Minibinder mutations against a Bacteroidota nucleotidyltransferase domain

The target was a polymerase beta nucleotidyltransferase domain-containing protein from Bacteroidota.

Target sequence: MILSTEHIKQVIVNFFTDKPVKKVWLFGSYARGEADENSDVDVLVDIDYTKPIGWEYFSWNDELSDRLKKKVDIVSAGWENKFVKPFIDKDKYIIYER

Starting minibinder sequence: GEEDEAYERARNEFRKIAKRIKRILKRMEDEDLSADERRRDWEELFKLNKELKEVKRKYSKEFSWNELYKMFKKAVREVAAQ

This is the structural model for those sequences.
Amino acid sequence: MILSTEHIKQVIVNFFTDKPVKKVWLFGSYARGEADENSDVDVLVDIDYTKPIGWEYFSWNDELSDRLKKKVDIVSAGWENKFVKPFIDKDKYIIYER
Amino acid sequence: GEEDEAYERARNEFRKIAKRIKRILKRMEDEDLSADERRRDWEELFKLNKELKEVKRKYSKEFSWNELYKMFKKAVREVAAQ
């Protein structure tokens, strides 16, 4: 199953609206239009550092994966792997902004 | 067996991470934290989330991601109850 960008955006917006997140980008194969049936959904999130969080932060990947019925990989902006960051920056585009 | 030993090792690593998370989250309950203090706490949570992913990856040959997630949630419940 390959998800539409519209569906991913709808789920992402609904999920993050009540969370301390300022911006979300899609990146990786879904952002490039190259996703196949085995592709993860890769998202980059910009955290609002002025807000607290609870244990729920550590469940975000699994909760989003359950909602999308696809494995979701969440990367925090500013904490990207330095060898991967250039590829993220090339692919990414905004799907949610507060 | 070997799987039982891997299970206990994974469980122990998850409990160590959960204890560190608990300490940070307790500090974040303080409404009087400065912006810099709160940013540093978030950065510790990012680091802990990365460590959590690495533990899950380390044991992914022995256990599915769903099993590893359930082990972590159990460790969280046990640590939170203390």

All structures and outcomes described here were predicted by computation, and none was measured.

Round 1 made M28L and R38N in the starting design, which served as the first reference. Binder Met28 had touched target Ile53, and binder Arg38 had lain against target Tyr49 and Thr50. The predicted effect was neutral, and the reference was kept. Leu28 only grazed Ile53, and Asn38 had no consistent contact, which suggested that these two positions at the edge of the site contributed little.

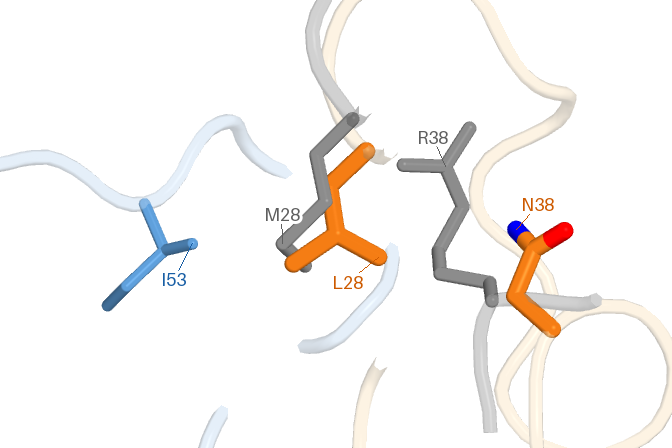
M28L and R38N near target Ile53, with the old binder overlaid on the new pose, old side chains in gray, new ones in orange and target residues in blue. The close-ups each come from a single predicted structure, whose polar contacts are dashed; the text counts only contacts that most of the models share.

Round 2 combined I21V and L45I. Binder Ile21 had sat against target Trp55 and Phe58, and binder Leu45 against target Tyr57 and Phe58. The modelled interface deteriorated, so neither was kept. Both new residues retained the same partners, leaving no clear explanation in their contacts. A shorter valine or a beta-branched isoleucine may have fitted the aromatic rings less snugly.

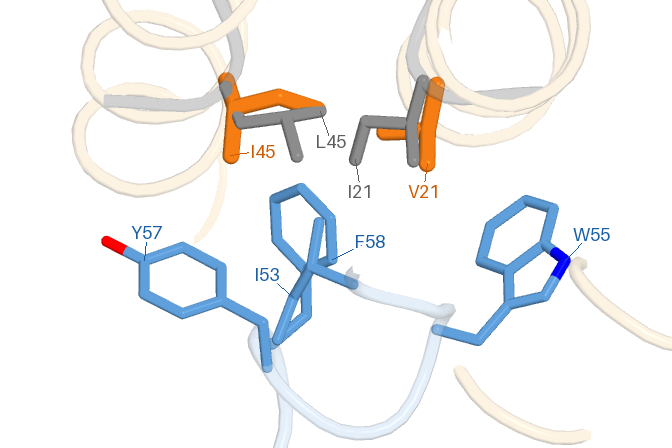
I21V and L45I with target Ile53, Trp55, Tyr57 and Phe58.

Round 3 introduced L25H and F46L. Binder Leu25 had covered target Ile53, Gly54 and Trp55, while binder Phe46 had reached target Ile47, Tyr49, Tyr57, Ser76 and Trp79. The predicted effect was strongly negative. His25 touched only Gly54, and Leu46 only Tyr57 and Trp79. Putting a polar ring on a hydrophobic patch was a plausible cause, although the share due to each mutation could not be separated.

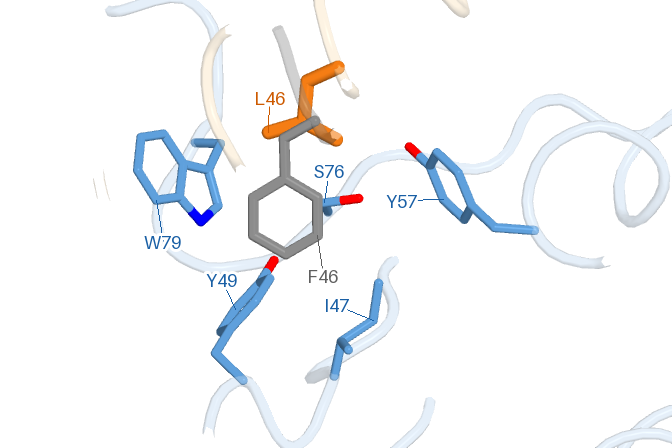
F46L with target Ile47, Tyr49, Tyr57, Ser76 and Trp79.

In round 4 the mutations were A18L and L52T. Binder Ala18 had rested on target Trp55, and binder Leu52 on target Phe58. This pair was expected to hurt binding and was dropped. Leu18 still met Trp55, as now did binder Val79 and Ala80, but Thr52 made no lasting contact. The small polar threonine probably left Phe58 less well covered, and the larger leucine may also have shifted the fit around Trp55.

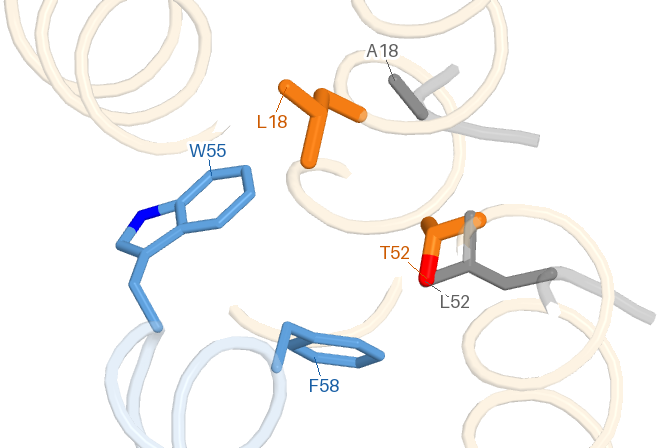
A18L and L52T with target Trp55 and Phe58.

Round 5 paired I21L with L48Q. Binder Ile21 had contacted target Trp55 and Phe58, and binder Leu48 had also bordered Phe58. The modelled interface deteriorated sharply. Leu21 kept both partners, whereas Gln48 hardly reached Phe58. Replacing another hydrophobic neighbour of that ring with a polar one was a likely cost, though the altered shape at position 21 could have contributed.

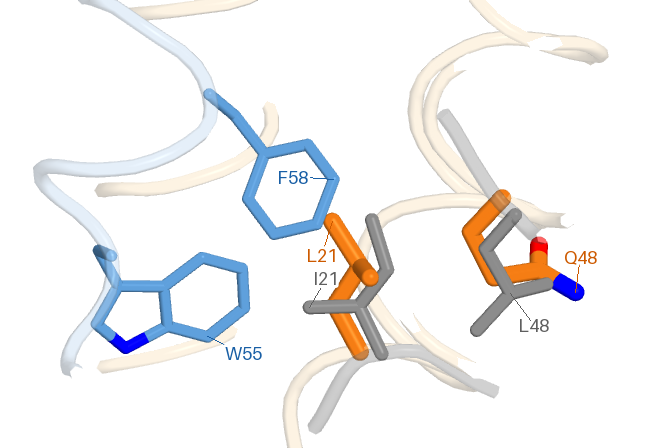
I21L and L48Q with target Trp55 and Phe58.

Round 6 tested L25E and E43F. Binder Leu25 had spanned target Ile53, Gly54 and Trp55, and binder Glu43 had leaned on target Trp79. Together they were expected to hurt a great deal. Glu25 stayed by Gly54 and formed a hydrogen bond to Trp55 but lost Ile53, while Phe43 touched both Tyr49 and Trp79 of the target. The cost of partly burying a carboxylate may have outweighed these gains. As in round 3, a polar residue at position 25 accompanied a large predicted loss, again alongside a second mutation.

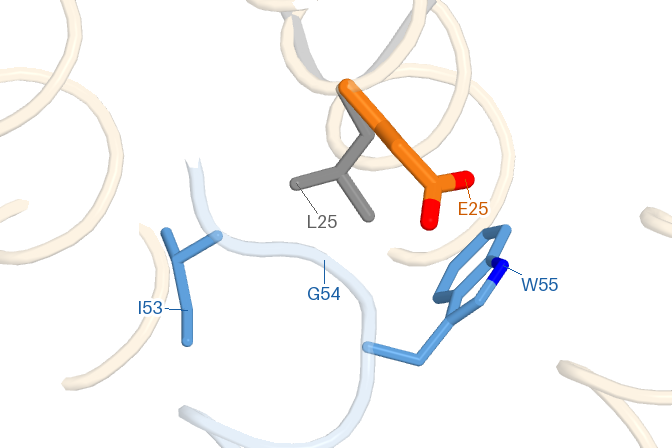
L25E with target Ile53, Gly54 and Trp55.

Round 7 made K22I and N49L. Binder Lys22 had run along target Trp55, and binder Asn49 had sat against target Tyr57 and Phe58. The predicted effect was negative and large. The binder could no longer be placed reliably on the target, so there were no new contacts to interpret. Adding hydrophobic side chains beside aromatic residues was evidently not enough to ensure a good modelled fit.

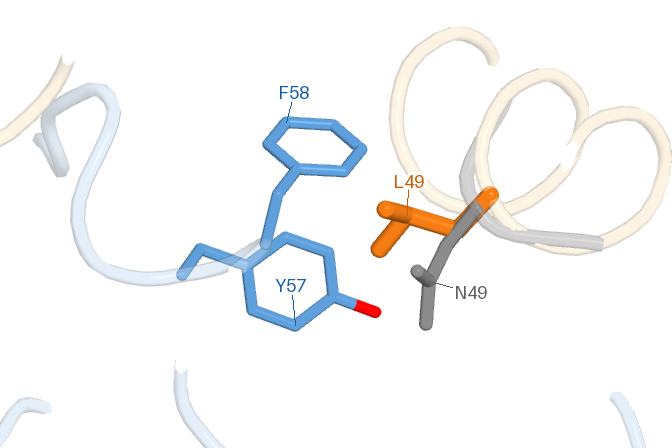
N49L with target Tyr57 and Phe58, the variant overlaid on the earlier design's pose.

Round 8 brought in M28I and W65Y. Binder Met28 had touched target Ile53, and binder Trp65 had had no regular partner on the target. The modelled interface deteriorated, and the starting design remained the reference. Neither new residue engaged the target, and binder Leu25 lost its contact with Ile53. With so little changing directly at the interface, an effect on the arrangement of the binder's own helices was possible.

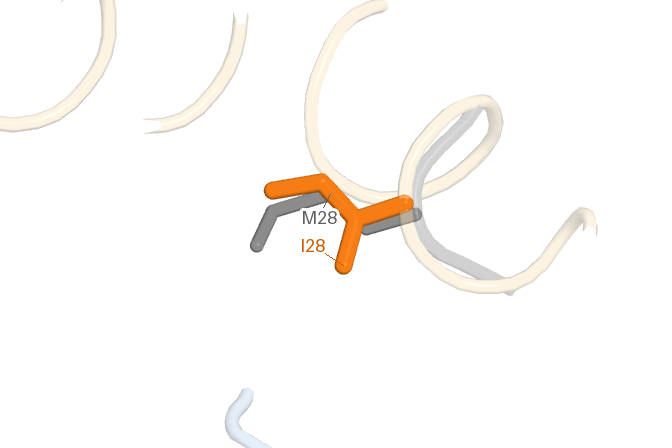
M28I, with the old binder overlaid on the new pose and no target residue near enough to be drawn.

Round 9 tried E43K and L45F. Binder Glu43 had contacted target Trp79, and binder Leu45 had met target Tyr57 and Phe58. The pair was expected neither to help nor to hurt, and was not adopted. Both new residues kept those partners, although binder Leu25 and Met28 lost touch with target Ile53. Position 43 appeared to tolerate either charge, perhaps because the aliphatic part of the side chain made the contact, and position 45 seemed to have room for a ring.

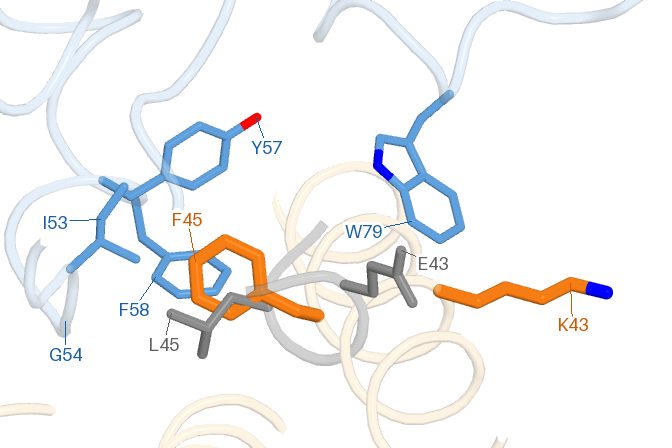
E43K and L45F with target Ile53, Gly54, Tyr57, Phe58 and Trp79.

The mutations of round 10 were W42L and W65G. Binder Trp42 had nestled among target Pro20, Ile47, Tyr49, Ile53 and Tyr57 and hydrogen-bonded to the backbone of target Lys51, while binder Trp65 had made no stable contact. The predicted effect was negative. Leu42 reached only Tyr49 and Trp79 of the target, and Gly65 reached nothing. Leucine could neither fill the space of an indole nor donate its hydrogen bond, a likely cause, though glycine may also have loosened the binder's third helix.

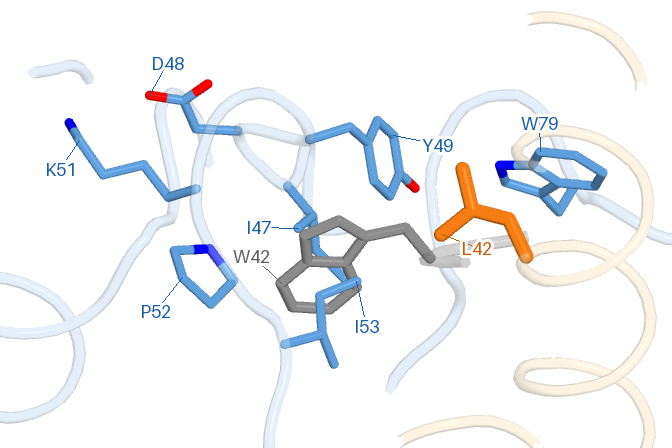
W42L with target Ile47, Tyr49, Lys51, Ile53 and Trp79.

Round 11 combined F46Y and Y69Q. Binder Phe46 had touched target Ile47, Tyr49, Tyr57, Ser76 and Trp79, and binder Tyr69 had lain against target Asp62. The modelled interface improved, and this variant became the reference. Tyr46 kept only Ser76 and Trp79, Gln69 just brushed target Phe58, Ser59 and Asp62, and binder Lys53 lost its salt bridge to target Asp73. These sparser contacts did not account for the gain. A flexible polar residue may have suited the surroundings of Asp62 better than a bulky ring, but neither mutation was tested alone.

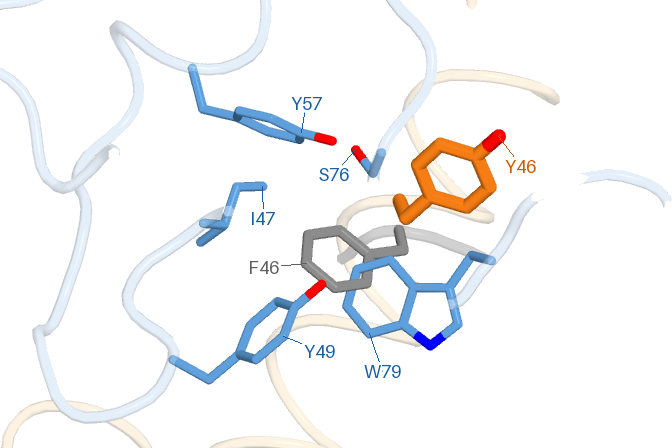
F46Y with target Ile47, Tyr49, Tyr57, Ser76 and Trp79.

Round 12 applied Y46I and A80E to that reference. Binder Tyr46 had contacted target Ser76 and Trp79, and binder Ala80 had only skimmed target Trp55. These mutations were expected to help, and both were carried forward with Gln69 as the new reference. Ile46 held Ser76 and Trp79 and recovered target Ile47 and Tyr49, while Glu80 lay against Trp55 and hydrogen-bonded to it. Elsewhere, binder Lys47 met Trp79, and binder Lys53 and Gln69 made hydrogen bonds to the target's Ile74 backbone and Asp62, respectively. A compact fit at position 46 and a polar partner for the indole NH of Trp55 could each have contributed.

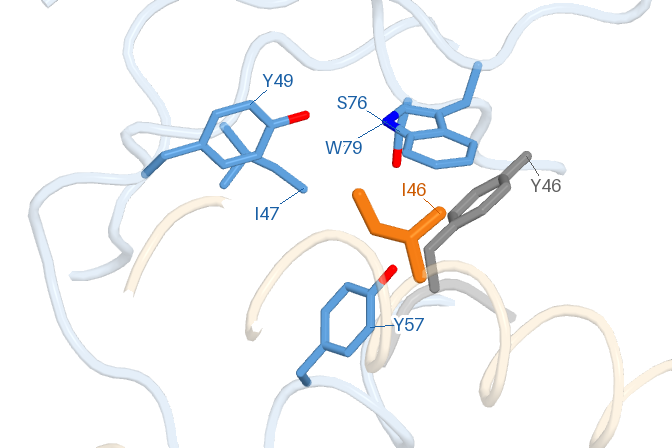
Y46I with target Ile47, Tyr49, Tyr57, Ser76 and Trp79.

Round 13 made K22R and R27E. Binder Lys22 had flanked target Trp55, and binder Arg27 had not engaged the target. The modelled interface was essentially unchanged, so the reference stood. Arg22 lay on Trp55 much as lysine had, and Glu27 made no consistent contact, which probably explained why reversing that charge mattered so little.

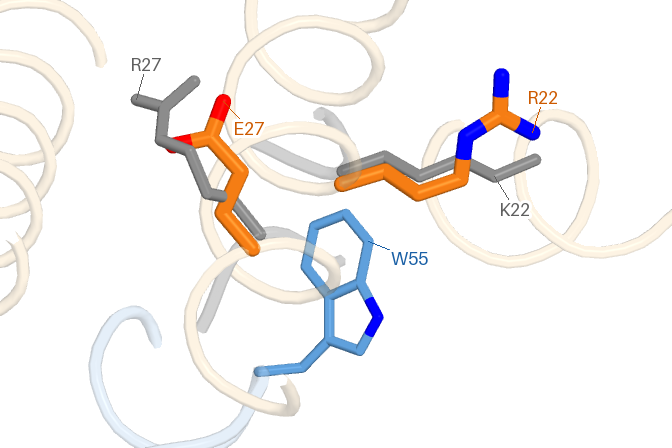
K22R and R27E with target Trp55.

Round 14 introduced A18P and K73P. Binder Ala18 had sat against target Trp55, and binder Lys73 had made only glancing contact with target Ser59. The predicted effect was severely negative. No trustworthy bound arrangement emerged. Proline lacks a backbone NH and tends to break helices, so these mutations probably disturbed the first and third helices, which together surrounded Trp55.

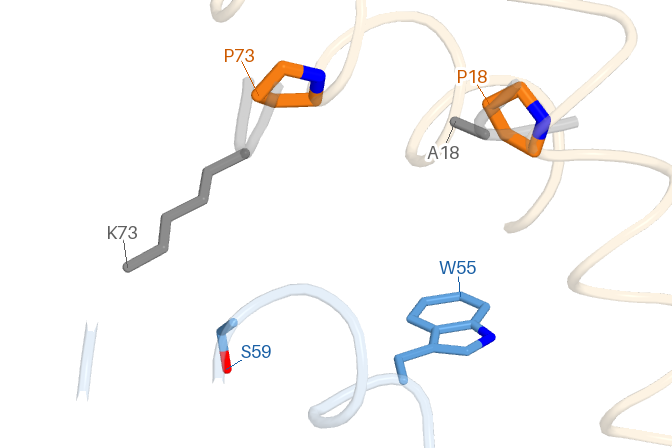
A18P and K73P with target Trp55 and Ser59.

Round 15 paired K22R with R39K. Binder Lys22 had touched target Trp55, and binder Arg39 had touched target Tyr49. No appreciable effect was predicted, and the reference was retained. Both contacts survived, though binder Leu48 slipped away from target Phe58. Either long basic side chain seemed able to lie along these rings.

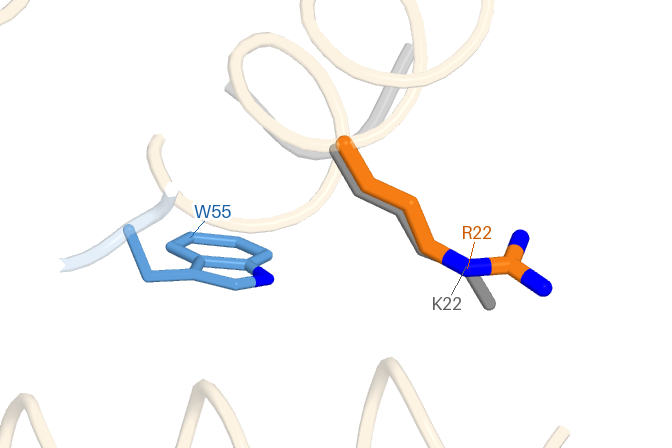
K22R with target Trp55.

Round 16 tested R38S and K47R. Binder Arg38 had rested on target Tyr49, Thr50 and Lys51, and binder Lys47 on target Trp79. The modelled interface held about level, and neither mutation was kept. Ser38 traded the arginine's contacts for a hydrogen bond to the Tyr49 backbone, Arg47 stayed on Trp79, and binder Leu48 again lost target Phe58. As in round 1, position 38 appeared not to need a long side chain.

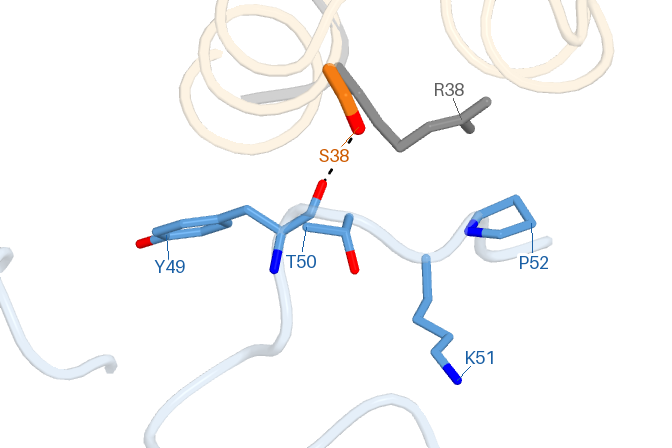
R38S with target Tyr49, Thr50, Lys51 and Pro52.

The best design overall was the reference from round 12, which differed from the start by F46I, Y69Q and A80E. Its modelled interface was greatly improved over the starting one and was predicted with confidence.

Final sequence: GEEDEAYERARNEFRKIAKRIKRILKRMEDEDLSADERRRDWEELIKLNKELKEVKRKYSKEFSWNELQKMFKKAVREVEAQ

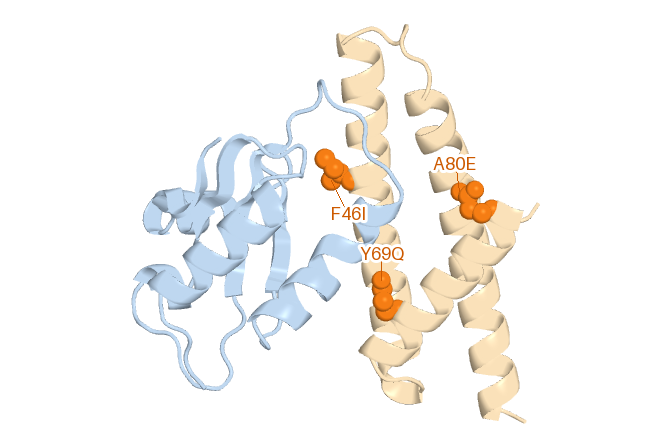
The whole final complex, with the target in pale blue, the binder in pale orange and the side chains that differ from the start as orange spheres.

With mutations always made in pairs, preferences at single positions remained inferences. The predictions favored a close hydrophobic fit around target Trp55 and Phe58, supplied by binder Ala18, Ile21, Leu25, Leu45, Leu48, Leu52, Phe72 and Val76. On the neighbouring surface, they favored the large indole of binder Trp42 by target Ile47, Tyr49, Ile53 and Tyr57, and a compact Ile46 reaching target Ile47, Tyr49, Ser76 and Trp79. At the margins, the favored design had polar partners for the target: binder Glu80 for Trp55, and binder Gln69, Lys56 and Trp65 for Asp62. Binder positions 22, 39 and 47 accepted either lysine or arginine, position 43 either charge, and position 38 a small polar residue.

The predictions disfavored variants with polar residues at binder positions 25, 48 or 52, replacements for Ile21, Trp42 or Trp65, prolines within the helices, or the hydrophobic pair Ile22 and Leu49. In the models, this target was best served by well-fitted nonpolar side chains on intact helices, with hydrogen-bonding residues around the rim.